# Reshaping a nanobody against ClpS

The target is ClpS, the adapter protein of the ATP-dependent Clp protease.

Target sequence: MEHMHPDGETEVMDRPPKRKKKIPESPRKFKVIYHNDDFTPMEFVAWSLQVYFSKSEPDANSIMLEVHKQGKAIVGVYDHQIAESKIYDVTESAREYDFPLRVTGEPE

Starting nanobody: EVQLLESGGGLVQPGGSLRLSCAASGRIGDIMNMGWFRQAPGKGREFVATIVWSSGKTYYGDSVKGRFTISRDNSKNTAYLQMNSLRAEDTAVYYCAALIGRFRSGGRRDVYAYWGQGTQVTVSS

Predicted complex (target, then binder):
């Protein structure tokens, strides 16, 4: 009983069903998004954009202000693995200083 | 008041090496990161390398990864950038940068960025 039936799944509540091909078939691009909070200093946000996302100083400042004023901002669009790596690195950096900065990835 | 004292620039042939130093002095709070950015003629300032002061974890720009190594000496408040396998495209003014935290009452931390004056690195045959 340990091995399931040919149809695989009883699955069923945790089954990744086959997906219809309406989703992009090539490597997906992911939007990386910074979210505003009341505790992460704006100077750290701007710094982190330059360090982890290769933003110029003017662009980093512009994105930081958008995060502050609009509650979030798209930082850039990257391949899935690159986005995950950058999100991990910036999040680890923020947590070193007890900043709750939230950075997420969404499929484009 | 924090000052960043930079040294180690110069002229070097392709394939050569240089070591940059950046020493923080003055009213130093909590050094969070130290590192380098660079600016080539006609280009914007580009991230090169940084080191997280507490953990020693390092991050590099894609164009220098594998060739440059950043390190620190906590007792001297100094970071070092070892630049190996230098190429003509590494020619730039290199700016030391530091992110400094200052604790305030209530447990909050203000954060300030400080920049050095820059040192020229020229890679030319």

All structures and outcomes here are computed predictions, untested by experiment. Numbering runs sequentially along each chain and follows no antibody scheme.

The nanobody sits on a mostly helical surface. Its Asn33 (CDR1), Phe37 (framework), Ala97 and Leu99 (CDR3) gather around ClpS Trp47. CDR2 meets ClpS Glu96 and Tyr97, while the end of CDR3 reaches ClpS Glu43.

## 1. L99G

Binder Leu99 rests against ClpS Trp47. What happens when glycine replaces it?

Prediction: Affinity decreases sharply, and no reliable binding mode emerges. Glycine has no side chain, so a useful nonpolar contact with the indole ring is probably lost.

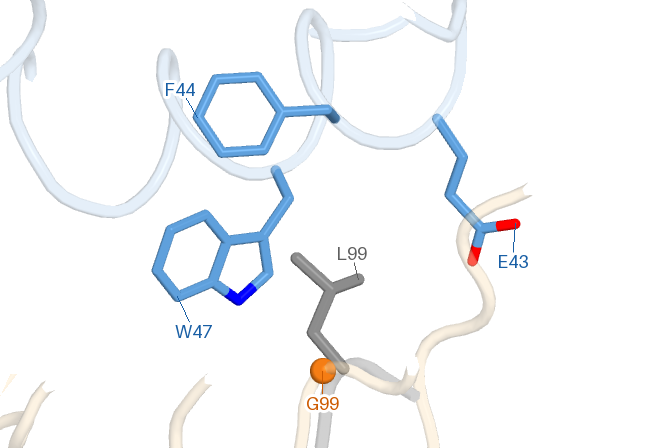
L99G near ClpS Glu43, Phe44 and Trp47, with the old side chain gray, the new one orange and target residues blue. In every panel, a dashed line is a polar contact in that particular model; the text follows the consensus of the predictions, so the two can differ.

## 2. M32W and N33E

Binder Met32 touches ClpS Tyr97 and Phe99, while Asn33 touches target Trp47 and hydrogen-bonds to Tyr97. What do a large ring and an acid do here?

Prediction: Affinity is about the same, and neither change is kept. Both replacements preserve the old contacts, and binder Arg109 gains a hydrogen bond to the ClpS Tyr97 backbone without evident benefit.

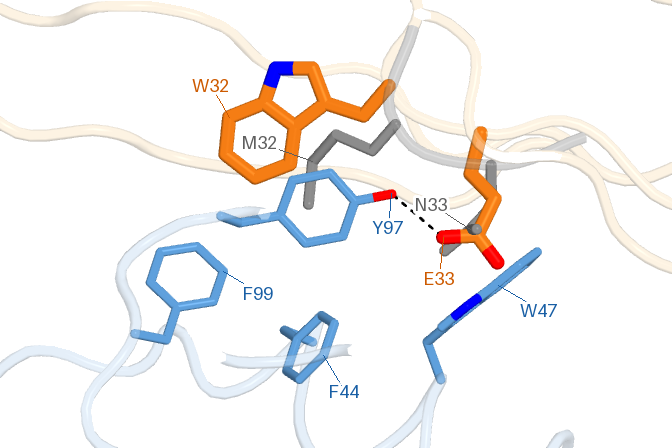
M32W and N33E near ClpS Trp47, Tyr97 and Phe99.

## 3. V111I and Y112M

Binder Val111 lies against ClpS Pro41 and Glu43, and its neighbor Tyr112 grazes that glutamate. How do isoleucine and methionine compare?

Prediction: The pair impairs binding. Ile111 also reaches ClpS Phe99, but Met112 makes no lasting contact, and binder Ala113 loses its backbone hydrogen bond to target Glu43. That loss may outweigh the added packing.

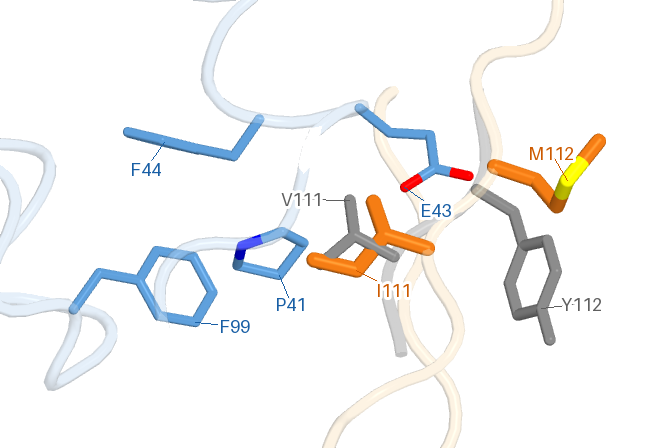
V111I and Y112M near ClpS Pro41, Glu43 and Phe99.

## 4. L99Y and R109Y

Binder Leu99 contacts ClpS Trp47, while Arg109 skims target Pro41, Tyr97 and Phe99. What if both become tyrosine?

Prediction: Affinity decreases greatly, leaving the nanobody's placement uncertain. A rigid ring may fit poorly beside ClpS Trp47, though either change could be responsible.

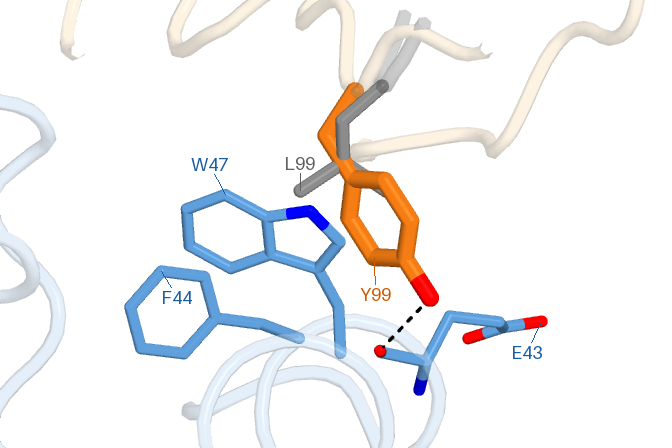
L99Y near ClpS Glu43, Phe44 and Trp47.

## 5. S55R and Y112G

Binder Ser55 hydrogen-bonds to ClpS Glu96, and Tyr112 brushes target Glu43. How do arginine and glycine fare?

Prediction: Binding is impaired, although Arg55 forms a salt bridge with ClpS Glu96. Glycine may make CDR3 more flexible, at a cost the charge pair cannot repay.

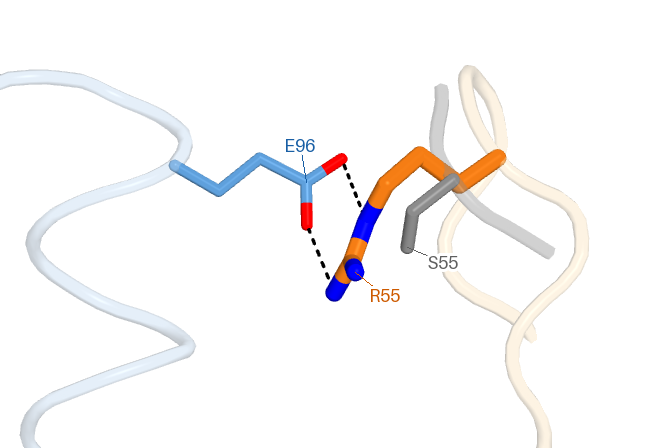
S55R beside ClpS Glu96.

## 6. K57R

Binder Lys57 only just reaches ClpS Glu92. Does a different positive side chain matter?

Prediction: Affinity is essentially unchanged, so lysine stays. Arg57 makes salt bridges with ClpS Glu92 and Glu96, but the cost of stripping water from these charges may cancel their attraction.

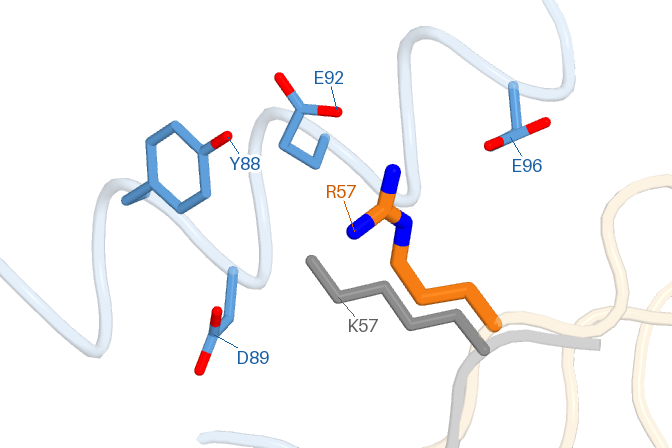
K57R near ClpS Asp89, Glu92 and Glu96.

## 7. L99M and R109K

Binder Leu99 leans on ClpS Trp47, and Arg109 lightly touches target Pro41, Tyr97 and Phe99. What follows from two conservative changes?

Prediction: Affinity decreases. Met99 still meets ClpS Trp47 and Lys109 settles against target Phe99, but binder Val52 loses contact with target Glu96. Flexible methionine may fit less snugly than leucine, though its effect is not isolated.

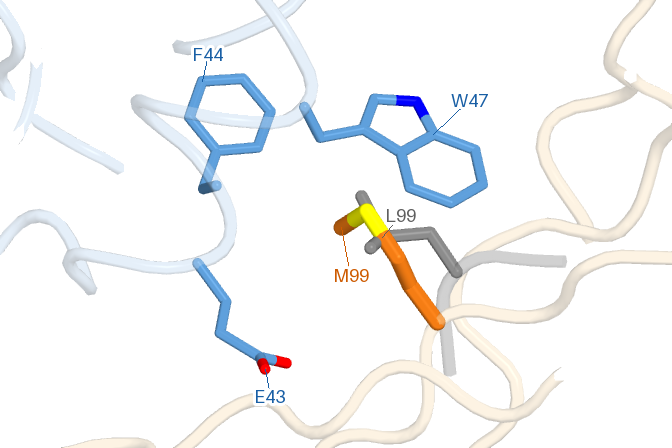
L99M near ClpS Glu43, Phe44 and Trp47.

## 8. N33L and T50D

Binder Asn33 contacts ClpS Trp47 and hydrogen-bonds to Tyr97, while binder Thr50 grazes target Trp47 and Val51. What about leucine and aspartate?

Prediction: Binding is severely impaired, with no dependable arrangement of the complex. Placing a charge beside nonpolar target residues is one plausible cause, and leucine's fit is another.

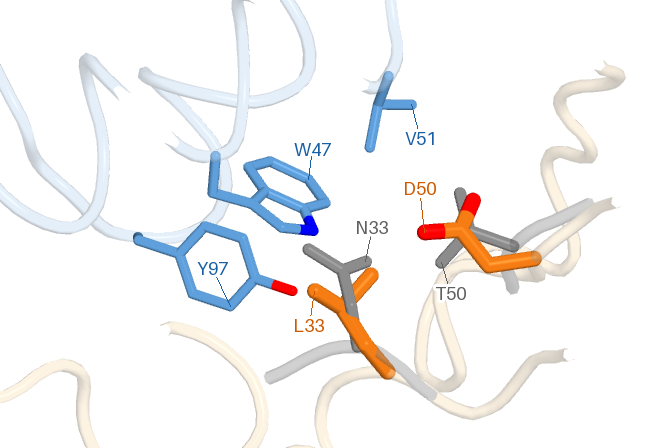
N33L and T50D near ClpS Trp47, Val51 and Tyr97.

## 9. L99V

What if binder Leu99, against ClpS Trp47, becomes the smaller but still nonpolar valine?

Prediction: Affinity decreases steeply, and the nanobody cannot be placed with confidence. Valine is shorter and branches nearer the backbone, which suggests that shape matters as well as hydrophobicity.

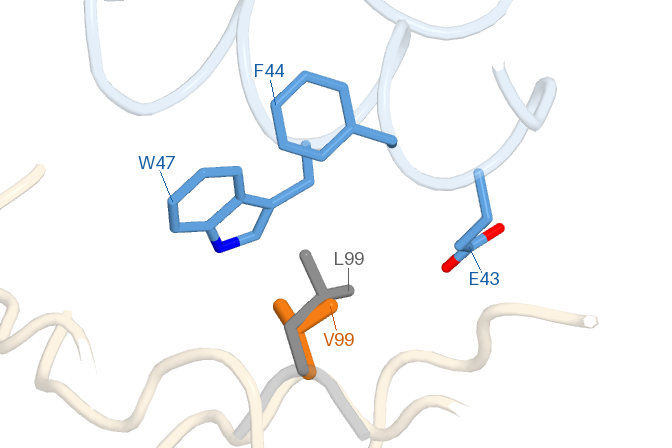
L99V near ClpS Glu43, Phe44 and Trp47.

## 10. V52I and L99V

Binder Val52 touches ClpS Glu96 and Tyr97, and Leu99 touches target Trp47. What if the first grows while the second shrinks?

Prediction: Binding is strongly impaired, again without a trustworthy structure. L99V did this alone, so the variant says little about Ile52.

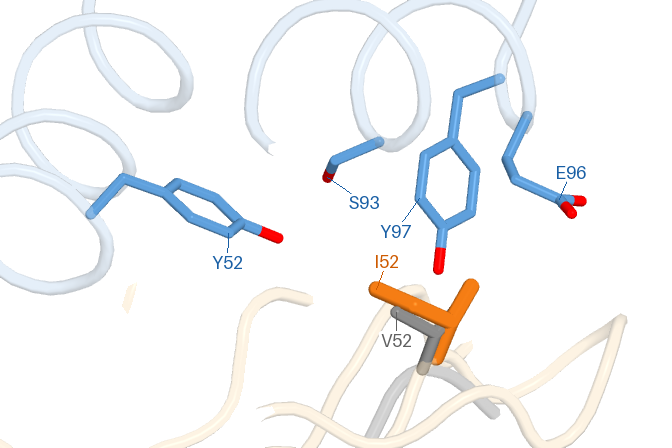
V52I near ClpS Tyr52, Glu96 and Tyr97.

## 11. M32S and L99D

Binder Met32 lies against ClpS Tyr97 and Phe99, and Leu99 against target Trp47. How do small polar replacements behave?

Prediction: Affinity decreases markedly, and no clear binding mode remains. Both changes remove nonpolar surface from beside aromatic rings, and burying aspartate is probably costly.

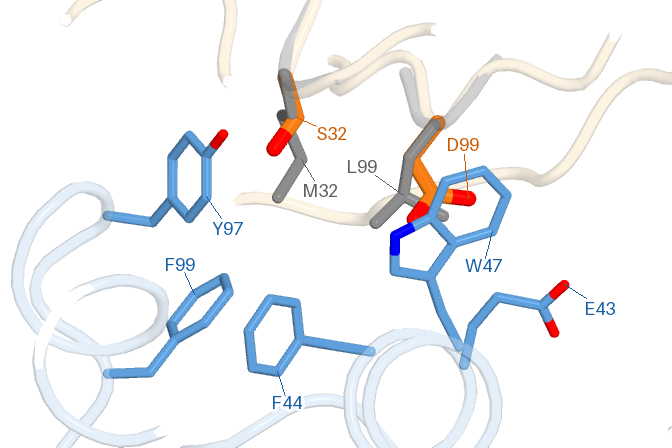
M32S and L99D, laid onto the earlier design's pose, near ClpS Trp47, Tyr97 and Phe99.

## 12. A113T

Binder Ala113 hydrogen-bonds to ClpS Glu43 through its backbone. What does threonine do here?

Prediction: Affinity increases, making this the best design so far. Thr113 keeps the backbone bond, adds a side-chain hydrogen bond to ClpS Glu43 and touches target Trp47. Its hydroxyl and methyl groups seem to suit a spot between an acid and a ring.

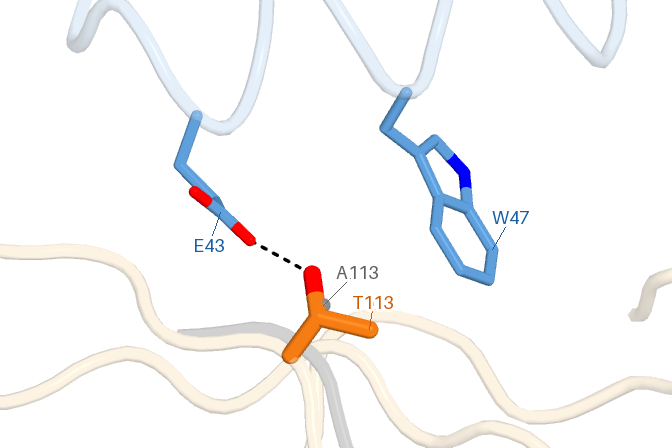
A113T near ClpS Glu43 and Trp47.

## 13. L99T

With A113T carried forward, what if threonine also replaces binder Leu99 against ClpS Trp47?

Prediction: The change impairs binding. Thr99 touches ClpS Trp47 and binder Thr50 joins it, but binder Phe37 and Ala97 lose that ring, and Asn33 loses its hydrogen bond to target Tyr97. The shorter side chain appears to unsettle its surroundings.

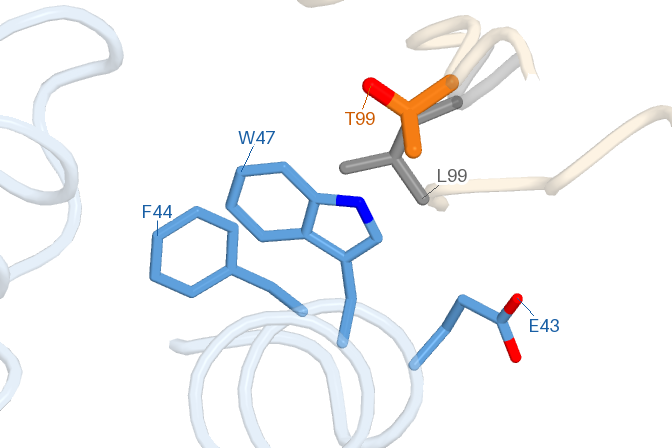
L99T near ClpS Glu43, Phe44 and Trp47.

## 14. L99E

How does glutamate compare with binder Leu99 as a partner for ClpS Trp47?

Prediction: Affinity decreases sharply. Glu99 still reaches the ring, but binder Asn33 loses its hydrogen bond to ClpS Tyr97. A carboxylate is probably unwelcome in this largely nonpolar setting.

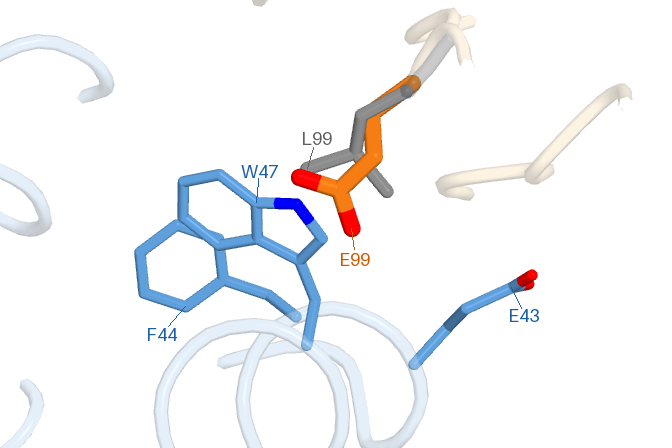
L99E near ClpS Glu43, Phe44 and Trp47.

## 15. V52N and G101L

Binder Val52 rests on ClpS Glu96, while binder Gly101 has no consistent target contact. What do asparagine and leucine do?

Prediction: Binding improves, and both changes join the best design so far. Asn52 hydrogen-bonds to ClpS Glu96 and Tyr97, while Leu101 only brushes target Phe99. An amide plausibly suits these polar groups better than valine, but neither change is tested alone. Contacts shift elsewhere too: binder Met32 gains ClpS Phe44, for example, and binder Arg45 loses a salt bridge to ClpS Glu57.

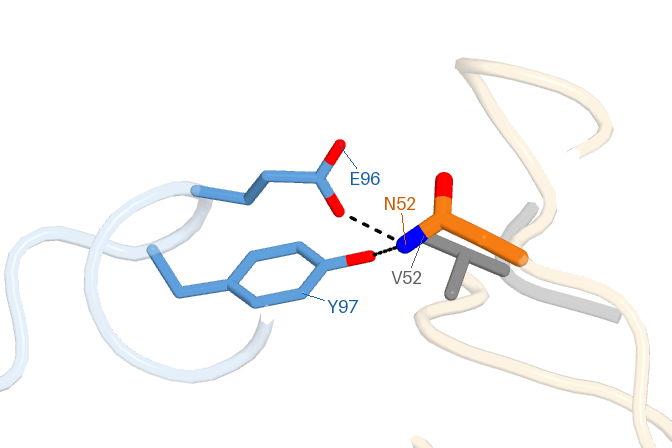
V52N near ClpS Glu96 and Tyr97.

## 16. N33L and L99F

Binder Asn33 and Leu99 both contact ClpS Trp47. What happens with more nonpolar bulk?

Prediction: Affinity decreases greatly. Leu33 keeps the contact and binder Phe99 spreads over ClpS Glu43, Phe44 and Trp47. However, binder Arg109 loses a hydrogen bond to target Asp98, and Val111 loses contact with target Phe99, suggesting that crowding displaces CDR3.

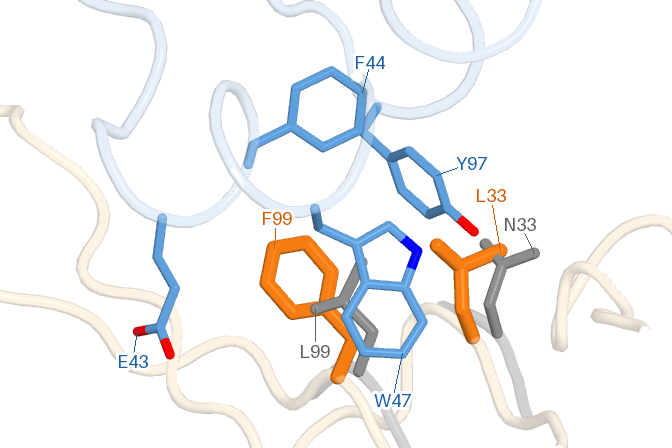
N33L and L99F near ClpS Phe44, Trp47 and Tyr97.

## 17. Y59M and R109M

Binder Tyr59 touches ClpS Val51, Tyr52 and Asp89. Binder Arg109 hydrogen-bonds to the target backbone at Tyr97 and Asp98 and lies against ClpS Phe99. What if both become methionine?

Prediction: Binding is heavily impaired. The nonpolar contacts survive, but the ClpS Asp89 contact and the backbone bonds disappear. Packing alone seems insufficient at one or both positions.

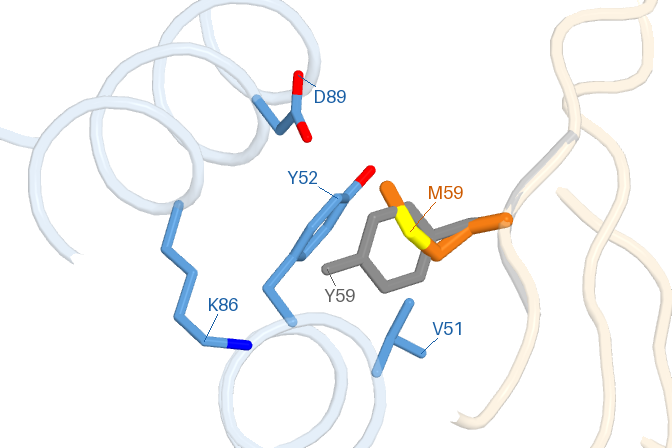
Y59M near ClpS Val51, Tyr52 and Asp89.

## 18. N33A and R109K

Binder Asn33 now touches only ClpS Trp47, while Arg109 engages target Tyr97, Asp98 and Phe99. How do alanine and lysine fare?

Prediction: Affinity increases, and both changes are kept. Ala33 retains ClpS Trp47, and Lys109 retains target Phe99 and the Tyr97 backbone bond. Binder Arg45 regains its salt bridge, while Asn52 loses its bond to ClpS Tyr97. These contacts do not clearly explain the gain, though removing an unpaired amide may help.

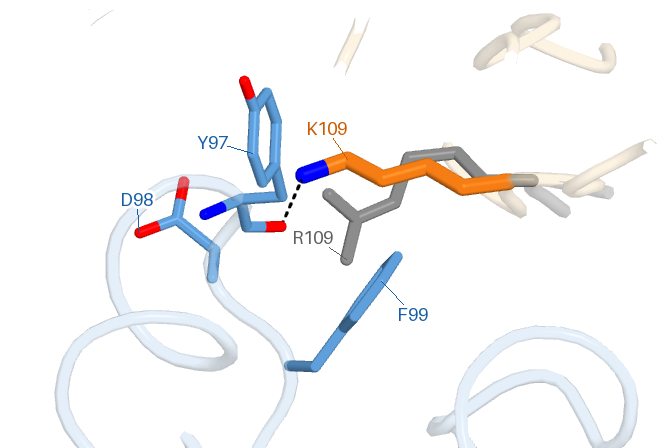
R109K near ClpS Tyr97, Asp98 and Phe99.

## 19. A33P and Y59E

Binder Ala33 meets ClpS Trp47, and Tyr59 meets target Val51, Tyr52 and Asp89. What do proline and glutamate do?

Prediction: Affinity decreases. Most packing persists, but Glu59 puts a negative charge near ClpS Asp89, and repulsion probably contributes. Binder Ser55 also loses its hydrogen bond to target Glu96, although Asn52 regains one to target Tyr97.

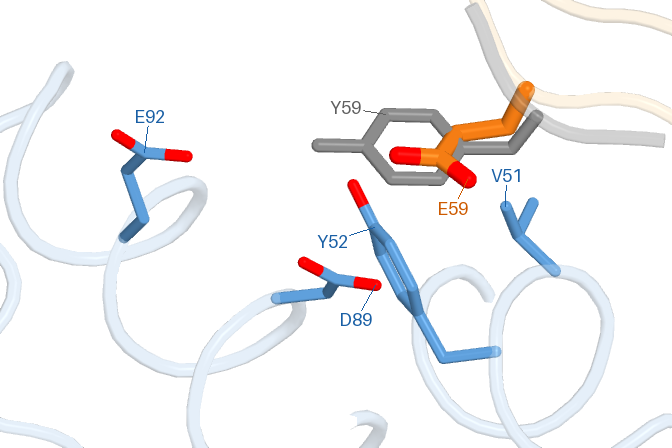
Y59E near ClpS Val51, Tyr52 and Asp89.

## What ClpS wants from a binder

The best design overall is variant 18, carrying N33A, V52N, G101L, R109K and A113T. Its interface is modelled with confidence, and its predicted binding is far better than at the start.

Final sequence: EVQLLESGGGLVQPGGSLRLSCAASGRIGDIMAMGWFRQAPGKGREFVATINWSSGKTYYGDSVKGRFTISRDNSKNTAYLQMNSLRAEDTAVYYCAALILRFRSGGRKDVYTYWGQGTQVTVSS

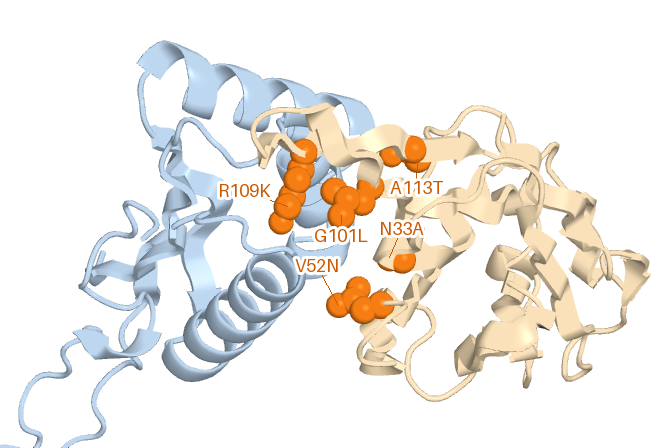
The final complex, with ClpS pale blue, the nanobody pale orange and changed side chains as orange spheres.

The predictions favor a closely fitted nonpolar cluster around ClpS Trp47, built from binder Leu99, Phe37 and a small residue at 33. Every variant replacing Leu99 lowers predicted affinity. Nearby, binder Met32, Lys109 and Val111 cover target Phe99, and binder Tyr59 spans target Val51, Tyr52 and Asp89.

At the target's acids, the predictions favor small, neutral hydrogen-bond donors: binder Thr113 for ClpS Glu43, and binder Asn52 and Ser55 for ClpS Glu96. Of the changes kept, only A113T is shown to help alone.

The models offer no clear reward for adding salt bridges through arginine. They argue against shrinking or enlarging binder Leu99, and against placing acids at binder positions 50, 59 or 99, next to target Trp47 or Asp89.